# Side-chain replacements in a minibinder against a Streptomyces discoidin domain-containing protein

The target was a discoidin domain-containing protein from Streptomyces.

Target sequence: MRGSYGESAHNTFPQGVQVDLGSARSASRVVPQLSAGWGARTQTLTLGDSTDGTTFTTLKSSAAHTFDPSTRNTVTLTFPAATQRYFRVTVTANSGWPAGQVSEFQIWTS

Starting binder sequence: VSEVEIVRAPLIGPDGKVVGEIYVLKEVDPDEGPIRLRFASDDEDAIDPNSPPPTPEELRRRLRR

Co-folded model of the target and the binder:
């Protein structure tokens, strides 16, 4: 998350990024990804979803996920299909940096 | 046939409130495939929210490299 590079800002967990799909989409897979050249690290992630961008429910409960170059720094979160417009990834821990980190966020709508 | 636009993604702080925004390249294939939200990387793509946004073409080139 870009805020992790704000050296003047406190890197205090939890930190999240919210995405707007533009319309409600049926999704069963969300893929957070880090840059391929980055060293391995473990981030503790929670995935939330929302119809209005204000009230979020938990879609994937908090769990540790390892981003590793051997798997192309890619984590896959799967869940029963949810039709929602807004998604939020929240990071509560990172073994490699004192902030949440995401380079790309994919939402698979089929 | 992908649709591409620059959007702002809210950053959520420890208390659940929006504490900032970042610019991301949103790439949508209207038929199928993933919706891709490519966030600014380290130094090259750091965008000050108080600065004018880059054009979609400029941001796309930054993110490809």
């Amino acid at each position: 998350m870009r805020g992790s590079y704000g050296e003047s800002a406190h890197n205090t967990f939890p930190q999240g990024v919210q995405v707007d799909l533009g319309s409600a989409r049926s999704a069963s897979r969300v893929v957070p990804q880090l840059s391929a050249g980055w060293g391995a690290r473990t981030q503790t992630l929670t995935l939330g979803d929302s119809t209005d961008g204000t009230t979020f429910t938990t879609l994937k409960s908090s769990a540790a996920h390892t981003f590793d170059p051997s798997t192309r720094n890619t984590v896959t979160l799967t869940f029963p299909a949810a039709t929602q417009r807004y998604f939020r990834v929240t990071v509560t821990a990172n073994s490699g940096w004192p902030a949440g980190q995401v380079s790309e966020f994919q939402i698979w709508t089929s | 046939v992908s649709e591409v636009e620059i959007v702002r993604a809210p950053l959520i702080g420890p208390d659940g409130k929006v504490v900032g925004e970042i610019y991301v390249l949103k790439e949508v294939d209207p038929d199928e495939g993933p919706i891709r939200l490519r966030f600014a990387s380290d130094d090259e793509d750091a965008i000050d929210p108080n600065s004018p946004p880059p054009t979609p073409e400029e941001l796309r080139r930054r993110l490809r490299r």

All structures and binding outcomes described here were predicted by computation, and none was measured.

1. In the I22K, A40G, I47V and E57R variant, the binder's predicted hold on the target was essentially unchanged. Binder Lys22, on the second strand, reached target Met1 and Tyr5, where isoleucine had made no lasting contact, while the other new residues at most grazed the target. The binder shifted, however, and its Ile35 and Phe39 lost their packing against target Thr109 and Glu104, respectively. Gains and losses may have cancelled, and the starting binder remained the parent.

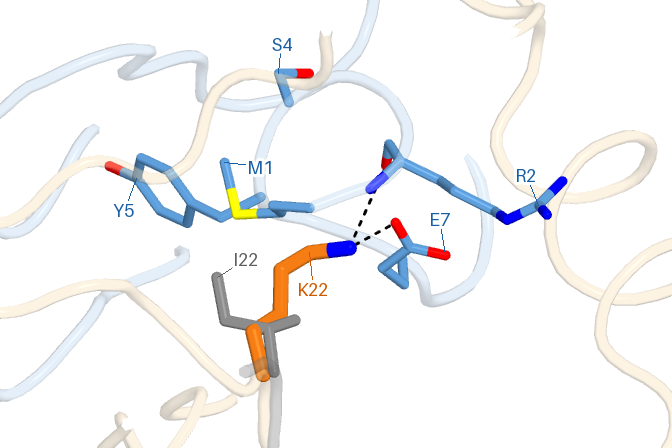
I22K near target Met1 and Tyr5, with the old side chain in gray, the new one in orange and target residues in blue. Throughout, dashed lines are the polar contacts of just the one model drawn; some don't hold up in repeat predictions, and the text doesn't count them.

2. The R38H design brought no appreciable change from the parent in predicted binding. On the binder's third strand, histidine lay against target Glu104 as arginine had. Arg38 had formed no salt bridge there, which may explain why its charge was dispensable. The replacement was not kept.

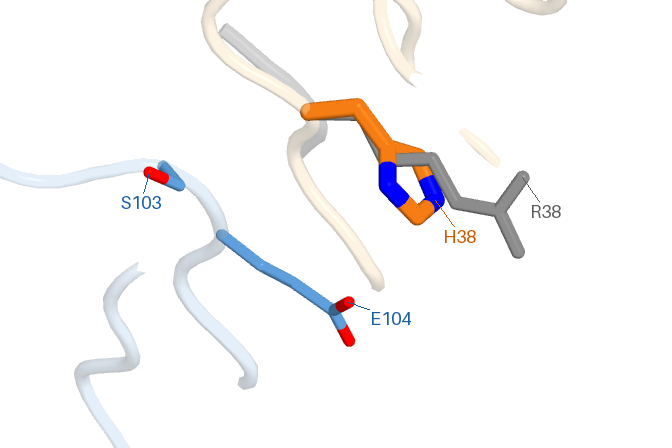
R38H beside target Ser103 and Glu104.

3. Binding was computed for P34A, which neither helped nor hurt. Alanine preserved the proline's contact between the binder's third strand and target Trp108, and binder Gly33 gained a backbone hydrogen bond with target Thr109. That bond was apparently too little to matter, and the parent stood.

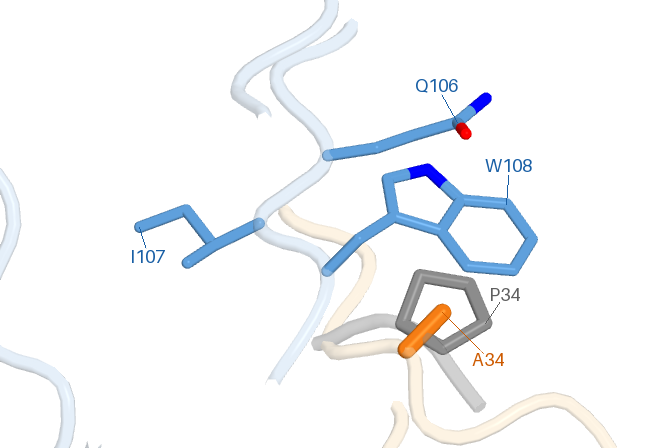
P34A beside target Gln106, Ile107 and Trp108.

4. The binder bearing P10K, L11A, I22V and K26Y was predicted to engage the target about as tightly as the parent. On its first strand, Lys10 kept the backbone hydrogen bond with target Gln18 but lost proline's packing, and Ala11 no longer reached target Val17. On its second strand, Val22 met target Tyr5, while Tyr26 stayed on target Leu21 and traded a hydrogen bond to Asp20 for one to Arg25. The new contacts may have offset the losses, and none of the replacements was retained.

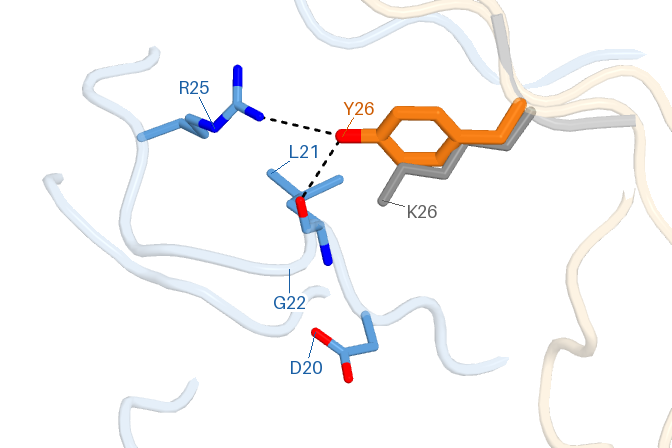
K26Y with target Asp20, Leu21, Gly22 and Arg25.

5. In the P10V, L11F, P34F and L37A variant, the binder's predicted hold was far weaker, and the design was discarded. No reliable bound arrangement emerged. In the parent, binder Leu37 had rested on target Val19 and Phe105, so shortening it plausibly removed important hydrophobic packing. The replacements facing target Gln18, Val17 and Trp108 could also have contributed.

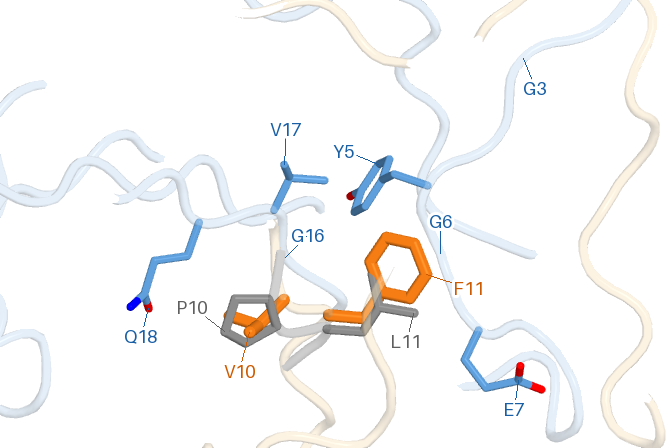
L11F and P10V near target Gly16, Val17 and Gln18.

6. The P34L design was a predicted improvement on the parent. Leucine kept the contact with target Trp108 and extended to Gln106. The binder shifted, its Gly33 gaining a backbone hydrogen bond with target Thr109 as its Ile35 lost contact with that residue. Because P34A had produced the same bond without benefit, the longer aliphatic side chain was the likelier source of the gain. This design became the parent.

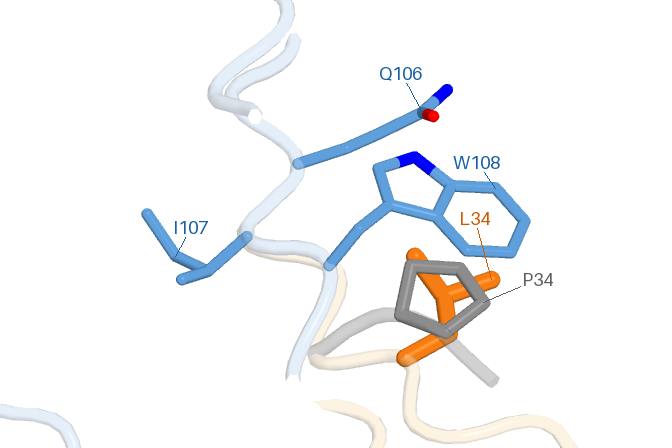
P34L beside target Gln106, Ile107 and Trp108.

7. Binding was modelled for I12H, L34W, F39M and N50M, which together hurt it severely. The binder could not be placed with confidence, and the parent was retained. Three packing sites had changed at once: binder Ile12 against target Gly16, Gln18 and Arg88, binder Leu34 against target Gln106 and Trp108, and binder Phe39 against target Val102 and Ser103. The loss could not be assigned to any one replacement.

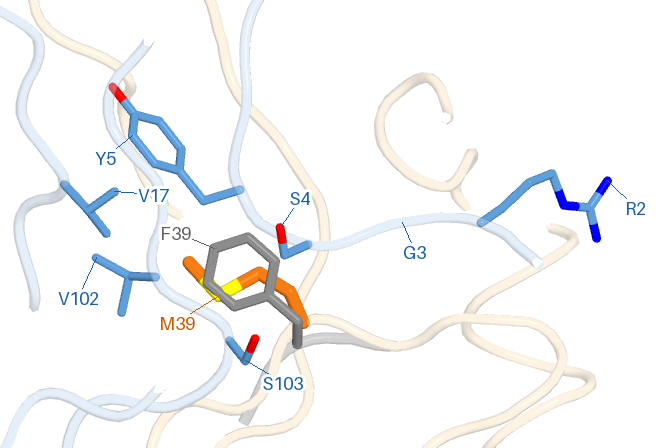
F39M near target Val17, Val102 and Ser103.

8. The binder bearing I35L, D45I, A46S and N50M was predicted to engage the target less tightly than the parent and was set aside. Binder Leu35 kept the backbone bond with target Ile107 and the packing on Leu21, but lost Arg25. The binder moved, and its Lys26 lost hydrogen bonds to the backbone of target Asp20 and Leu21. The three loop positions had made little or no contact, so the altered branching at position 35 was a plausible, though unisolated, cause.

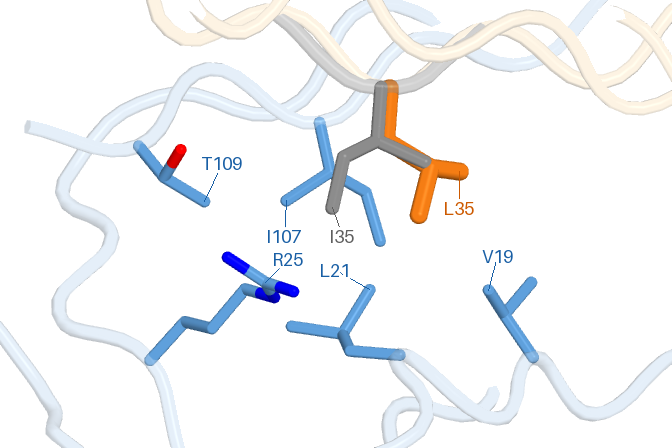
I35L among target Val19, Leu21, Arg25, Ile107 and Thr109.

9. In the I12H variant, the binder's predicted hold was weaker, so isoleucine stayed. On the first strand, histidine preserved the backbone bond with target Gly16 and the packing on Gly16, Gln18 and Arg88, and even added a hydrogen bond to Gln18 as the binder shifted. The contacts alone did not explain the loss. Stripping water from a polar ring may have cost more than the new bond repaid.

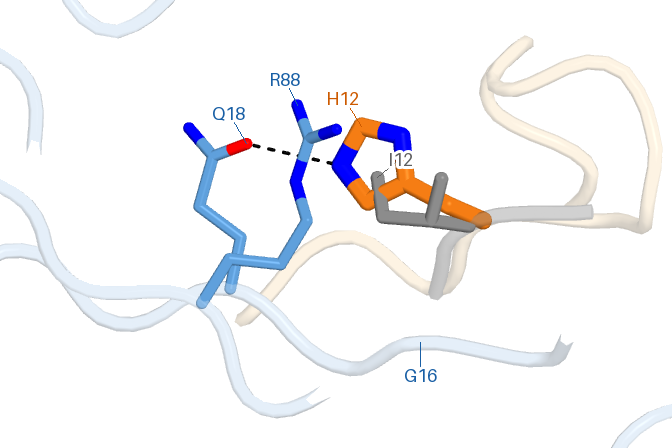
I12H with target Gly16, Gln18 and Arg88.

10. The design combining G13K, E32F, I47T and P53M was a large predicted regression from the parent and was dropped. It gave no dependable complex from which to read a cause. In the parent, binder Gly13 and Glu32 had only brushed the target, binder Pro53 had made no lasting contact, and the backbone of binder Ile47 had bonded to target Trp38. One possibility was that the first strand needed glycine's conformational freedom at position 13.

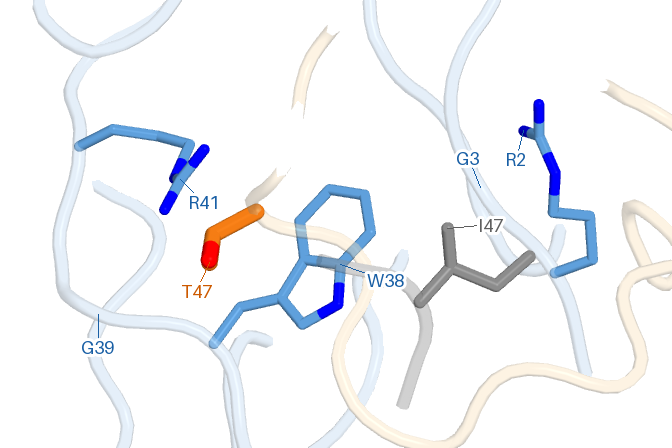
I47T near target Trp38, Gly39 and Arg41, with the variant laid onto the parent's pose.

11. Binding was computed for F39M, A46L, S51A and R62N, which together made little difference, and the parent stood. Binder Met39 kept phenylalanine's backbone bond with target Ser103 and its packing on Val102 and Ser103, and also reached Val17. The other new residues made scant contact or none. A flexible hydrophobic chain thus seemed able to stand in for the ring, making F39M an unlikely sole cause of the loss in design 7.

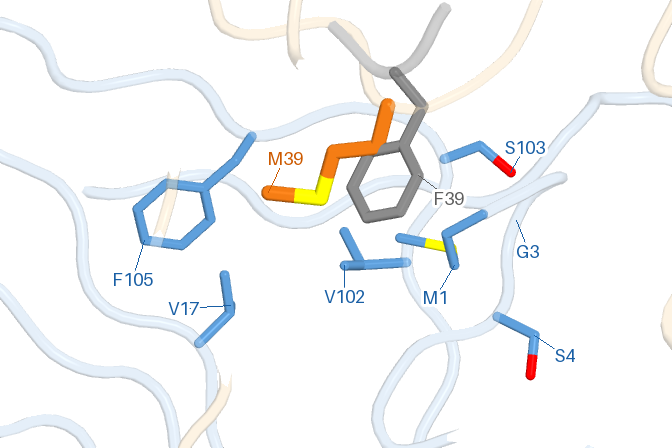
F39M among target Val17, Val102, Ser103 and Phe105.

12. The binder bearing G33D, L34A, I47P and P49F was expected to engage the target less tightly than the parent and was not kept. In a shifted complex, binder loop residue 49 left target Trp38 and, as phenylalanine, settled against Gln15, Gly16, Val17, Gly100 and Val102. Binder Asp33 also gained a hydrogen bond to target Ser110. However, binder Ala34 lost target Gln106, and binder Pro47 lost the backbone bond to target Trp38. These losses, or proline's constraint on the loop, may have outweighed the added contacts.

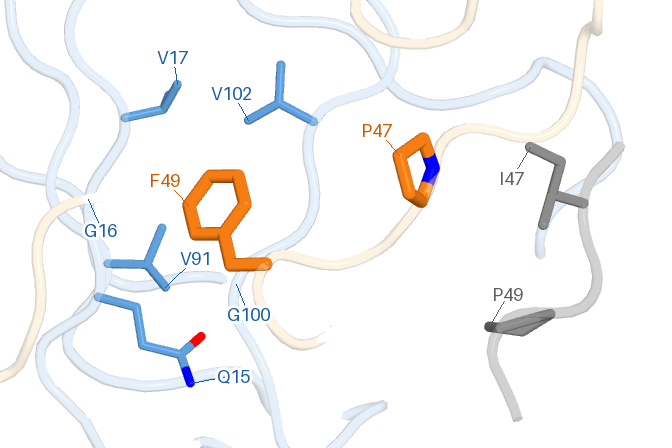
P49F and I47P near target Gln15, Val17, Gly100 and Val102, with the parent laid onto the variant's pose.

13. In the G13Q, F39M, A40N and A46K variant, the binder's predicted hold was far weaker, with no trustworthy placement on the target, and the parent was retained. F39M had been tolerated in design 11, and binder Ala40 and Ala46 had lacked stable contacts. As in design 10, a replacement of binder Gly13 accompanied a severe loss, although neither design isolated it.

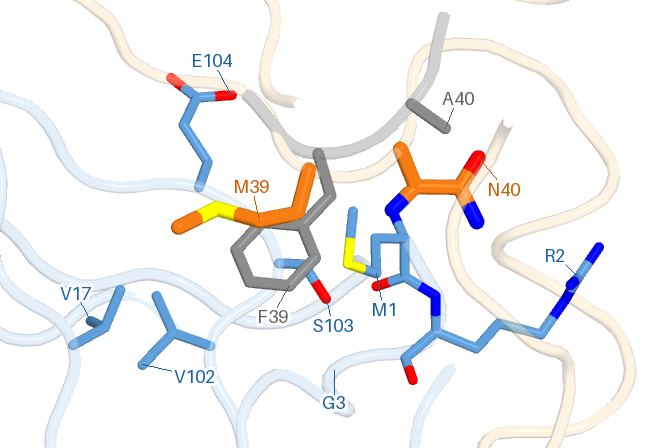
F39M and A40N near target Val102, Ser103 and Glu104.

14. The design combining I35L, L37I, S51D and P52D fell far below the parent in predicted binding and was rejected. Both third-strand positions kept their backbone hydrogen bonds, but binder Leu35 again lost target Arg25, and binder Ile37 no longer packed against target Phe105. Since leucine and isoleucine are isomers, this suggested a surface sensitive to shape as well as hydrophobicity. The aspartates made no lasting contact, though they could have disturbed the binder's loop.

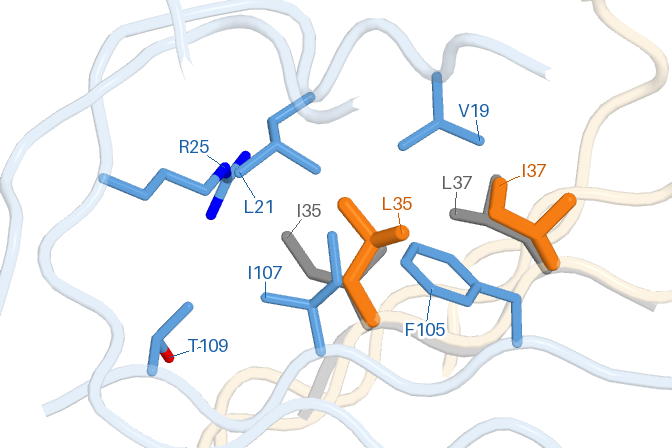
I35L and L37I with target Val19, Leu21, Arg25 and Phe105.

15. Binding was modelled for G16Q, L37F, R38L and F39A, which on balance neither helped nor hurt and were not carried forward. As the binder shifted, its Phe37 packed against target Val19 and Leu21 instead of Val19 and Phe105, and its Ala39 kept only the backbone bond with target Ser103. Binder Leu38 still lay on target Glu104, and binder Gln16 only skimmed target Arg88. Either the ring at position 39 contributed little, or another replacement made up for it.

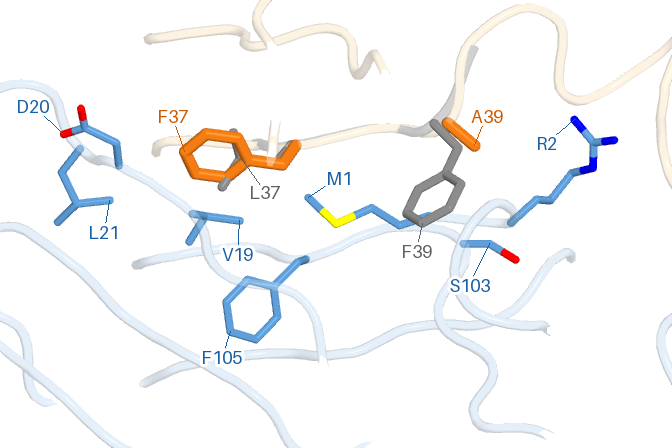
L37F and F39A near target Val19, Leu21, Ser103 and Phe105.

16. The binder bearing P10K, G33N, P49F and P54I was predicted to engage the target far more tightly than the parent, and all four replacements were kept. Whereas binder Pro49 had rested on target Trp38, Phe49 lodged among target Gln15, Gly16, Val17, Val91, Gly100, Gln101 and Val102, with a backbone bond to Gly100. Such a site, lined with valines and glycines, offers nonpolar surface and room for a flat ring. In the shifted complex, binder Glu44 met target Trp38, the backbone of binder Asp45 bonded to target Ser103, and binder Asn33 and Ile35 packed against target Thr109. Binder Lys10 kept only its backbone bond with target Gln18, and binder Ile54 made no lasting contact. Phe49 seemed the likeliest contributor, but its presence in design 12 suggested that any benefit depended on context, perhaps on retaining binder Leu34 and Ile47.

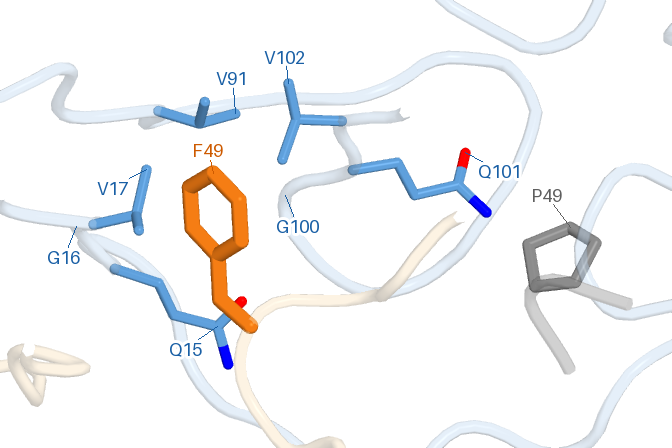
P49F among target Gln15, Val17, Val91, Gly100 and Val102, with the parent laid onto the variant's pose.

Design 16 was the best overall, carrying P10K, G33N, P34L, P49F and P54I. It was predicted to bind far better than the starting binder, through a confidently modelled interface.

Final binder sequence: VSEVEIVRAKLIGPDGKVVGEIYVLKEVDPDENLIRLRFASDDEDAIDFNSPPITPEELRRRLRR

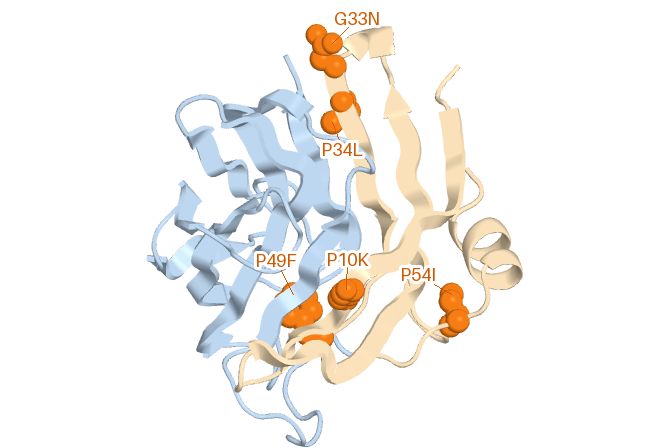
The final complex, with the target in pale blue, the binder in pale orange and side chains that differ from the start as orange spheres.

The predictions favored a binder that paired its backbone with two stretches of the target. Binder positions 10 and 12 bonded to target Gln18 and Gly16, and binder positions 33, 35, 37 and 39 to target Thr109, Ile107, Phe105 and Ser103. On this framework they favored aliphatic side chains of particular shapes: Ile12 against target Gln18 and Arg88, Leu34 across target Gln106 and Trp108, Ile35 against target Leu21 and Arg25, and Leu37 on target Val19 and Phe105. Only the preferences at 12 and 34 rested on single replacements. Binder Arg36, never varied, supplied a salt bridge to target Glu104, while binder positions 10, 38 and 39 appeared more permissive.

In the binder's loop, the predictions favored an aromatic residue at 49, reaching target Val17, Val91 and Val102, with Ile47 retained to pair with the backbone of target Val102. They disfavored histidine at binder position 12 and, less certainly, exchanging the isomers at 35 and 37, shortening Leu37, placing proline at 47 or replacing Gly13. Added contacts did not reliably improve predicted binding, particularly when established packing was given up in the same design.